# Fitting a helical minibinder to a Fibrobacter DUF4258 protein

The binder covers a mixed surface of helix, strand and loop, where leucines, isoleucines and aromatic rings lie among polar and charged side chains. That surface belongs to the target, a DUF4258 domain-containing protein from an unclassified Fibrobacter.

Target sequence: MYKGGSKQNIGVLTKAIRKGILYMNIKFSEHAKQRMHERGITEEQIIHFFVTNEGLLGLKLSDKDESNLLADALIDGKKYRLVYNAVEDILVTVFPLK

The starting 93-residue minibinder: NDEEYVEELKEILEEMVAEFEKEVDQIIEKYKGDEQEMLKQLAASLFQYIGMVKAVVRVFMKMSGALEEMMELYREAIISLLKILQEKMDAHQ

The two are predicted to dock like this:
């Protein structure tokens, strides 16, 4: 390991790690899978959204769980709120938006 | 020893969080007037830094048995990234 604290050392480490991030291993809770099934949303569509951020309408932190990110997304012409736990790497649930 | 690895990880994560905050400031300034592109760039930066934090913590957990302490640092770093982004986005509005 380098000395730590150096911007150059952090930059080298982050560049190497960055090549691996494109394949985020997002998990899906059983609740989220059920909601996705009801709405016709596939796991591939969710993964594509997080990889590309296409269709992103908004981001905010959950008031109830500081580990949860609320991402509003346009998927297949419809608006959804995705509840993603950033600490556990899991999609907790999905809601339709109007 | 384990405690030295924990302190080194803490320093690296604090620097990553500080770098993220600077990057968020730069994105907001660069993409003024293009709110949709700004949002996309902020999200991309957030997910990138979440991934980098995870990767660094995973490396350190292989070198040290201080798993509970390292998980605490991990959680704190992730939550800091989220809070920084929300605070910056709120202040921009």
């Amino acid at each position: 390991m380098y000395k730590g604290g150096s911007k150059q050392n952090i930059g080298v480490l982050t560049k190497a790690i960055r090549k691996g991030i494109l394949y985020m291993n997002i998990k899906f809770s059983e609740h989220a899978k059920q909601r996705m099934h009801e709405r016709g949303i596939t796991e591939e569509q969710i993964i594509h959204f997080f990889v590309t951020n296409e269709g992103l309408l908004g981001l905010k932190l959950s008031d109830k769980d500081e580990s949860n990110l609320l991402a509003d997304a346009l998927i297949d012409g419809k608006k959804y709120r995705l509840v993603y736990n950033a600490v556990e790497d899991i999609l907790v649930t999905v809601f339709p938006l109007k | 020893n384990d405690e030295e690895y924990v302190e080194e990880l803490k320093e690296i994560l604090e620097e990553m969080v500080a770098e993220f905050e600077k990057e968020v400031d730069q994105i907001i300034e660069k993409y003024k007037g293009d709110e949709q592109e700004m949002l996309k760039q902020l999200a991309a930066s957030l997910f990138q830094y979440i991934g980098m934090v995870k990767a660094v913590v995973r490396v350190f957990m292989k070198m040290s048995g201080a798993l509970e302490e390292m998980m605490e640092l991990y959680r704190e770093a992730i939550i800091s990234l989220l809070k920084i982004l929300q605070e910056k986005m709120d202040a921009h509005q």

Nothing here is measured; every structure and outcome is computed. Each design is built from, and compared with, the best so far, called the working design. Residues are the binder's unless marked as the target's.

## Helix 2 and its polar partners

Design 1: does p.Glu19Arg with p.Lys54His increase binding, decrease it or leave it unchanged? Glu19 in helix 1 has no steady contact, while Lys54 in helix 2 forms a salt bridge with target Asp89.

Prediction: Increased, and both edits carry forward. Arg19 finds no steady partner, His54 only grazes target Asp89, and the binder shifts, losing packing at Ile12, Leu39 and Ala55. These contacts do not explain the gain.

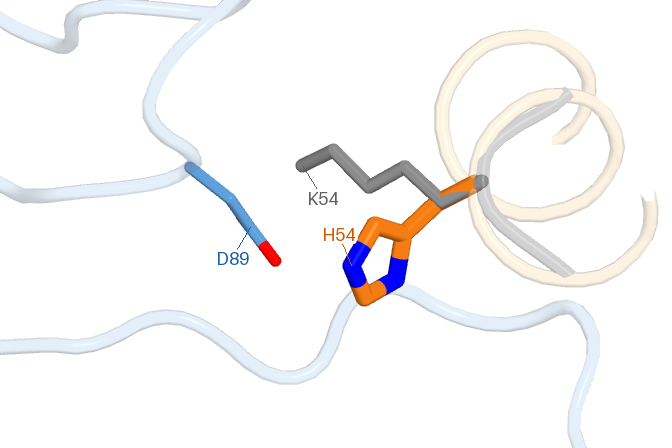
The p.Lys54His edit near target Asp89, with the old binder overlaid on the new pose, the old side chain gray, the new orange and the target blue. Dashes in these pictures mark polar contacts in a single prediction; some don't hold up in repeat predictions, and the text doesn't count them.

Design 2: does the p.Lys40Glu, p.Ala44Gly variant gain or lose affinity? In helix 2, Lys40 brushes target Thr52, Asn53 and Leu56, and Ala44 makes a backbone hydrogen bond to target Asn53.

Prediction: Neither; affinity is about the same, and the edits are dropped. Glu40 brushes target Asn53 and Leu56, and Gly44 keeps the bond, plausibly because it needs no side chain.

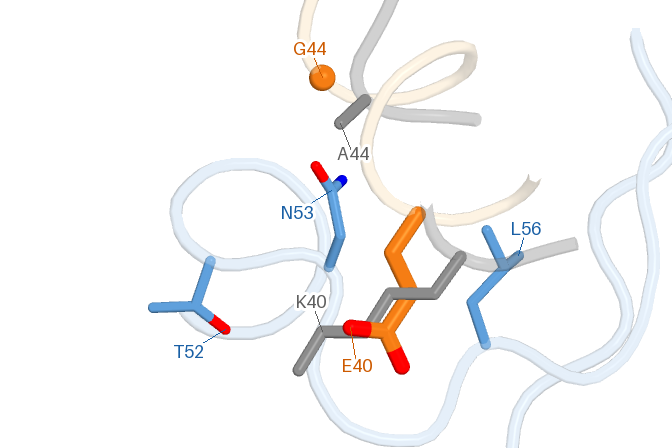
The p.Lys40Glu and p.Ala44Gly edits beside target Thr52, Asn53 and Leu56.

Design 3: what happens to binding if p.Lys40Glu comes with p.Gly33Asp? Lys40 has the same light contacts, and Gly33, in a loop, has no steady ones.

Prediction: Binding stays put, as does the working design. Asp33 finds no partner and Glu40 remains peripheral, which may be why the added negative charge matters little.

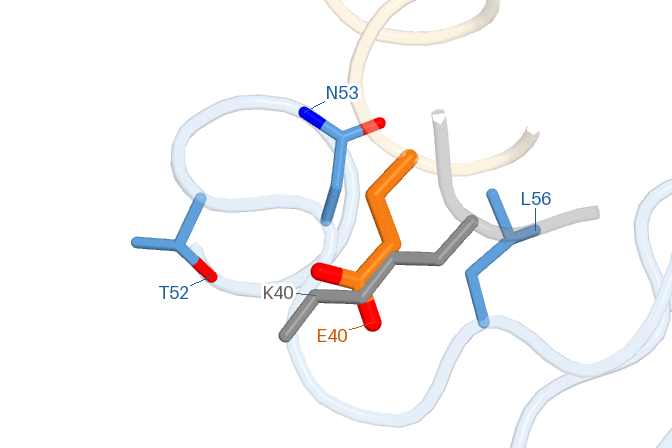
The p.Lys40Glu edit with target Thr52, Asn53 and Leu56.

## Around target Val87 and the target's helical face

Design 4: is binding increased, decreased or unchanged by p.Met63Lys and p.Tyr74Glu? Met63 in helix 2 has no steady contact. Tyr74 in helix 3 rests on target Val87 and hydrogen bonds to the backbone of target Ala86 and Val87.

Prediction: Increased, and this becomes the working design. Neither new residue holds on to the target, so the contacts offer no explanation, though the tyrosine's bonds appear dispensable.

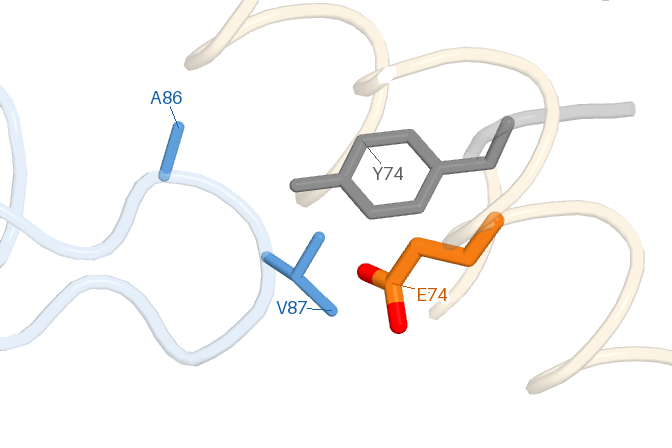
The p.Tyr74Glu edit near target Ala86 and Val87.

Design 5: is affinity gained or lost with p.Arg19Glu and p.Val56Thr? Arg19 lacks a steady partner, while Val56 in helix 2 sits against target Leu13.

Prediction: Neither, so the working design stands. Glu19 forms a salt bridge with target Arg18, while the more polar Thr56 only skims target Leu13 and Ile17. The effects may cancel, or both may be small.

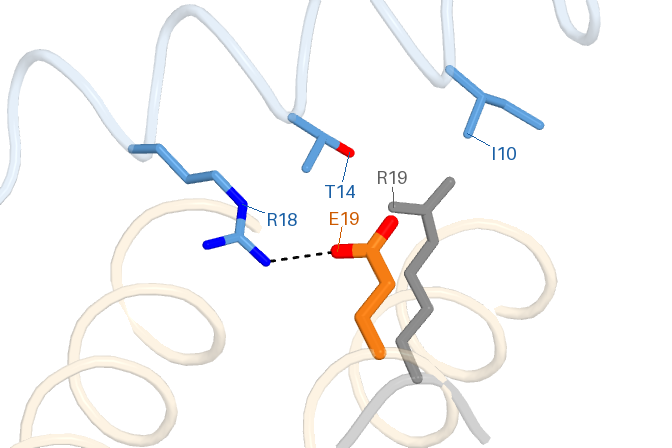
The p.Arg19Glu edit with target Ile10, Thr14 and Arg18.

## The hydrophobic core and the target's strands

Design 6: what happens when p.Ile78Gly and p.Leu85Val enter helix 3? Ile78 lies against target Ala86 and Val87, and Leu85 grazes target Leu59.

Prediction: Binding decreases, and the edits are discarded. Neither shorter residue keeps a steady contact. Ile50 and Leu82 pick up packing, apparently too little to replace the lost hydrophobic surface.

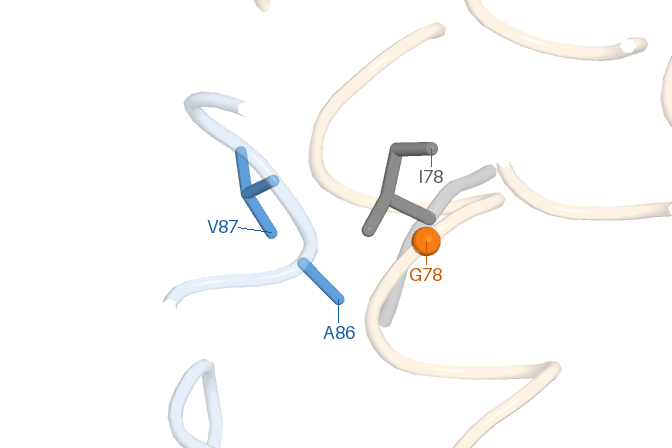
The p.Ile78Gly edit beside target Ala86 and Val87.

Design 7: do p.Glu8Asp and p.Ala43Leu raise binding, lower it or leave it alone? Glu8 in helix 1 brushes target Ser6; Ala43 in helix 2 just reaches target Asn53, Leu56 and Leu59.

Prediction: Sharply decreased; neither edit is kept. Asp8 hydrogen bonds to target Asn9, and Leu43 presses against the alanine's former neighbors, while Phe47 trades target Asn53 for target Tyr84. Leucine may crowd a tight spot, although its effect is not isolated.

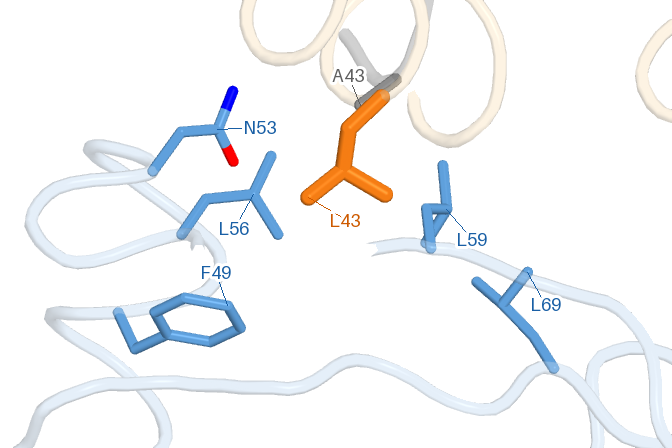
The p.Ala43Leu edit among target Phe49, Asn53, Leu56, Leu59 and Leu69.

Design 8: does the p.Ile79Ala, p.Leu82Ser variant gain or lose affinity? In helix 3, Ile79 meets target Glu66 and Val87, and Leu82 nestles among target Leu61, Ser67 and Ala86.

Prediction: It loses a great deal and is dropped. Ala79 loses touch, Ser82 keeps only target Leu61, and the binder shifts, losing Arg75's salt bridge to target Glu66. Together, the larger hydrophobic side chains probably anchor this helix.

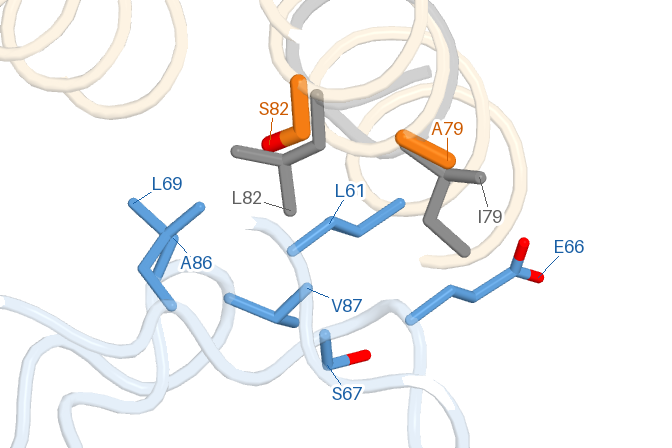
The p.Leu82Ser and p.Ile79Ala edits with target Leu61, Glu66, Ser67, Ala86 and Val87.

Design 9: what happens with p.Val59Ile and p.Ile79Val? Val59 in helix 2 has no steady contact, and Ile79 leans on target Glu66 and Val87.

Prediction: Binding stays put, and the working design remains. Ile59 reaches target Leu13, while Val79 retains target Glu66 alone. Both swaps preserve branched, nonpolar chemistry, which likely makes them tolerable.

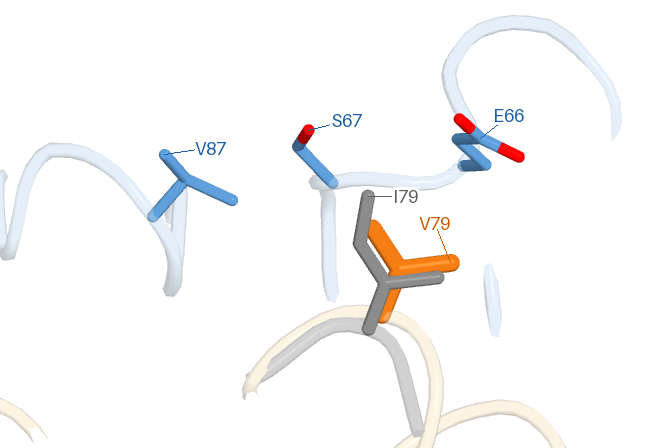
The p.Ile79Val edit near target Glu66, Ser67 and Val87.

Design 10: is binding increased, decreased or unchanged by p.Leu82Pro and p.Met89Ile? Leu82 contacts target Leu61, Ser67 and Ala86; Met89, farther along helix 3, skims target Leu59.

Prediction: Decreased, so both are dropped. Pro82 meets target Leu61 and Leu69, Ile89 has no steady partner, and Leu46 and Phe47 lose target Leu69. Proline lacks a backbone NH and may distort the helix, outweighing contacts gained elsewhere.

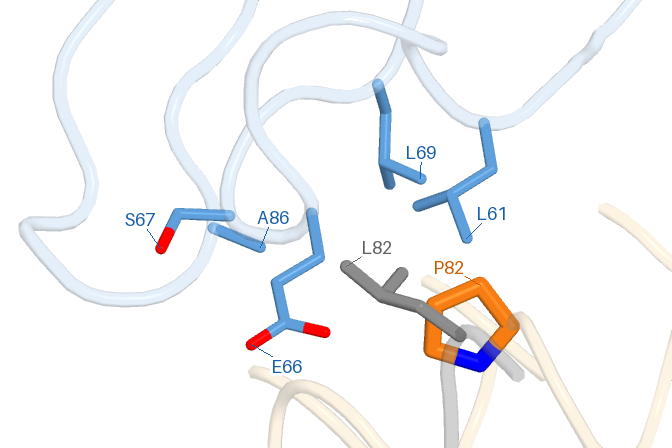
The p.Leu82Pro edit among target Leu61, Ser67, Leu69 and Ala86.

## The rim of the interface and the middle of helix 2

Design 11: is affinity gained or lost with p.Glu8Gly and p.Lys40Ala? Glu8 grazes target Ser6, and in the current working design Lys40 makes a backbone hydrogen bond to target Asn53.

Prediction: Neither, and the edits are set aside. Gly8 loses its faint contact and Ala40 keeps the bond, suggesting that neither original side chain contributes much.

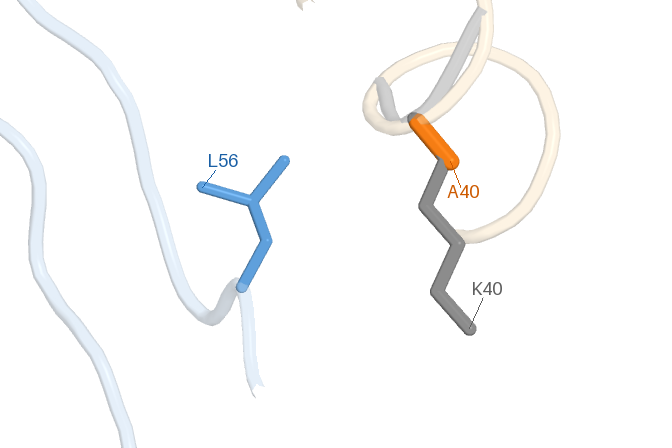
The p.Lys40Ala edit near target Leu56, with the old binder overlaid on the new pose.

Design 12: what follows from p.Ile12Leu and p.Met52Leu? Ile12 in helix 1 rests on target Ile10, and Met52 in helix 2 on target Thr14 and Ile17.

Prediction: Binding holds steady; neither edit carries forward. The leucines preserve those contacts, and Leu52 adds target Leu13. This helical face seems to accept similarly sized hydrophobic groups.

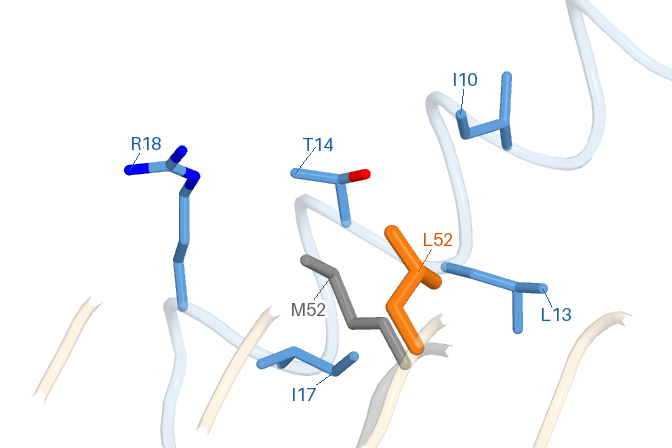
The p.Met52Leu edit facing target Leu13, Thr14 and Ile17.

Design 13: do p.Ala44His and p.Ile50Tyr raise binding, lower it or leave it alone? In helix 2, Ala44 now only brushes target Asn53, and Ile50 skims target Tyr84 and Ala86.

Prediction: Greatly decreased, and both are discarded. His44 makes a backbone hydrogen bond to target Asn53. Tyr50 lies against target Tyr84 and Ala86, hydrogen bonding to target Tyr84, Asp89 and the Ala86 backbone. The added contacts do not explain the loss, though burying bulky polar groups may be costly.

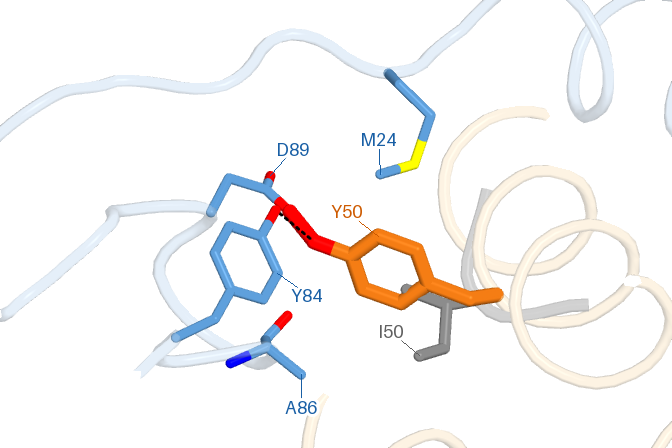
The p.Ile50Tyr edit among target Met24, Tyr84, Ala86 and Asp89.

Design 14: does the p.Ile12Pro, p.Met89Glu variant gain or lose affinity? Ile12 sits against target Ile10, and Met89 just reaches target Leu59.

Prediction: Neither; the working design stands. Pro12 merely grazes target Ile10, and Glu89 grazes target Leu59. Tolerance of even proline suggests that position 12 bears little load.

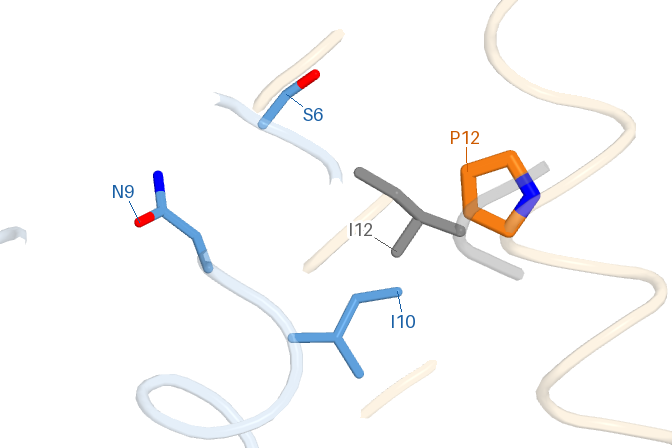
The p.Ile12Pro edit beside target Ser6, Asn9 and Ile10.

## The target's loops and their neighbors

Design 15: what happens with p.Arg75Lys and p.Gln86Ser in helix 3? Arg75 forms a salt bridge with target Glu66 and leans on target Val87; Gln86 meets target Leu61.

Prediction: Binding stays put, and the edits are left behind. Both new residues keep the packing, but the salt bridge disappears, so it is probably not essential.

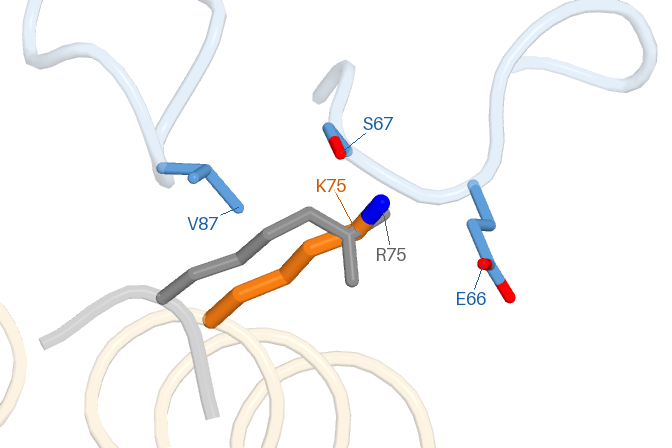
The p.Arg75Lys edit with target Glu66, Ser67 and Val87.

Design 16: is binding increased, decreased or unchanged by p.Lys40Glu and p.Gly51Leu? Lys40 has its backbone bond to target Asn53, while Gly51, midway along helix 2, has no steady contact.

Prediction: Increased, and both edits join the working design. Glu40 only brushes target Asn53 and Leu56, but Leu51 settles against target Ile17, Leu22 and Tyr23. Leu39, Gln48 and Met52 also gain packing. Earlier pairs containing p.Lys40Glu change little, so leucine filling a hydrophobic patch is the likelier cause, though it is never tested alone.

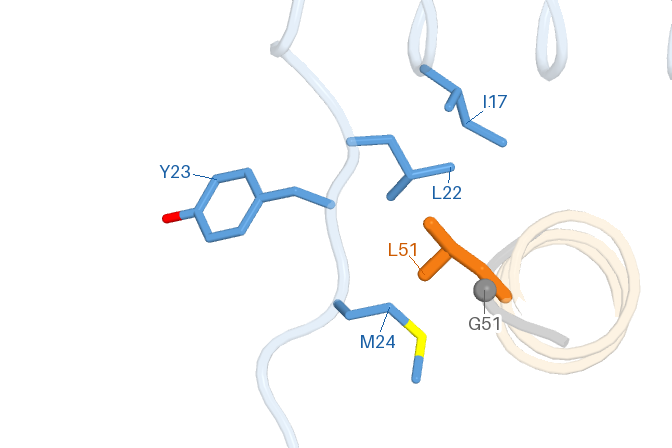
The p.Gly51Leu edit facing target Ile17, Leu22, Tyr23 and Met24.

Design 17: is affinity gained or lost with p.Leu51Ile and p.His54Val? Leu51 covers that patch, while His54 now rests on target Asp89 and hydrogen bonds to the backbone of target Ala86.

Prediction: Affinity falls, and neither edit is kept. Ile51 retains the patch and adds target Met24, but Val54 has no steady contact. The lost hydrogen bond could be responsible, as could beta-branched side chains, which suit helices less well.

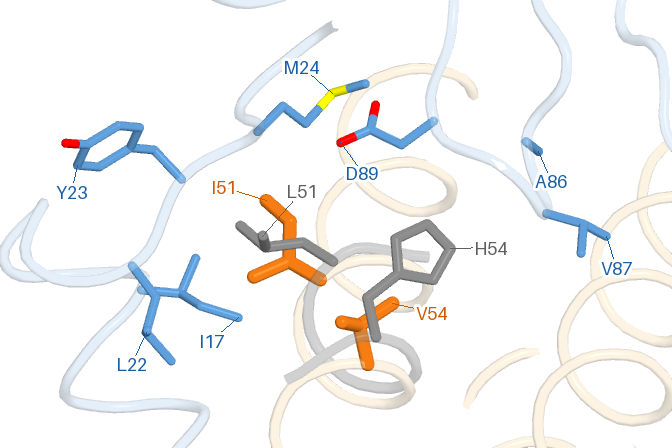
The p.Leu51Ile and p.His54Val edits with target Ile17, Leu22, Tyr23, Met24, Ala86 and Asp89.

## The whole interface

Design 16 is the overall best, predicted to bind far better than the start. It carries p.Glu19Arg, p.Lys40Glu, p.Gly51Leu, p.Lys54His, p.Met63Lys and p.Tyr74Glu.

Final sequence: NDEEYVEELKEILEEMVARFEKEVDQIIEKYKGDEQEMLEQLAASLFQYILMVHAVVRVFMKKSGALEEMMELEREAIISLLKILQEKMDAHQ

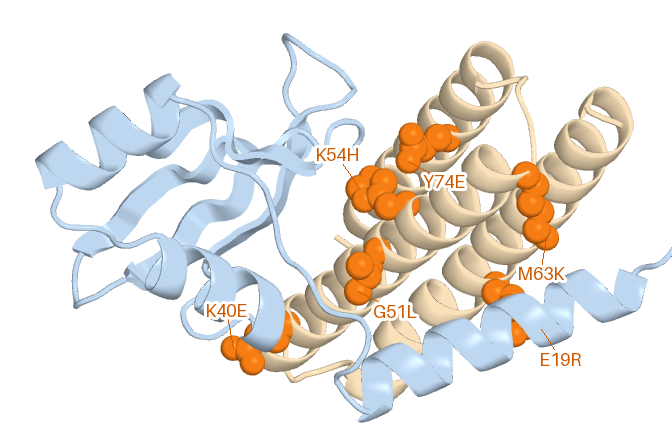
The final complex, with the target pale blue, the binder pale orange and side chains that differ from the start as orange spheres.

The predictions favor a hydrophobic face along helices 2 and 3. In the confidently modelled final interface, Leu39 covers target Leu56 through Leu59, Leu46 and Phe47 meet target Leu69, and Leu51 and Met52 meet target Ile17. Ile78 and Leu82 supply nonpolar bulk around target Ala86. Histidine appears to suit position 54, where it can bond to the target's backbone.

Positions 52 and 79 tolerate similar hydrophobic residues, position 40 accepts either charge, and the salt bridges at 54 and 75 appear optional. Judging from paired edits, the predictions argue against stripping helix 3 of its large nonpolar side chains, placing proline at 82, combining beta-branched residues at 51 and 54, or adding bulk at 43 or at 44 and 50 together, even when that bulk creates new contacts.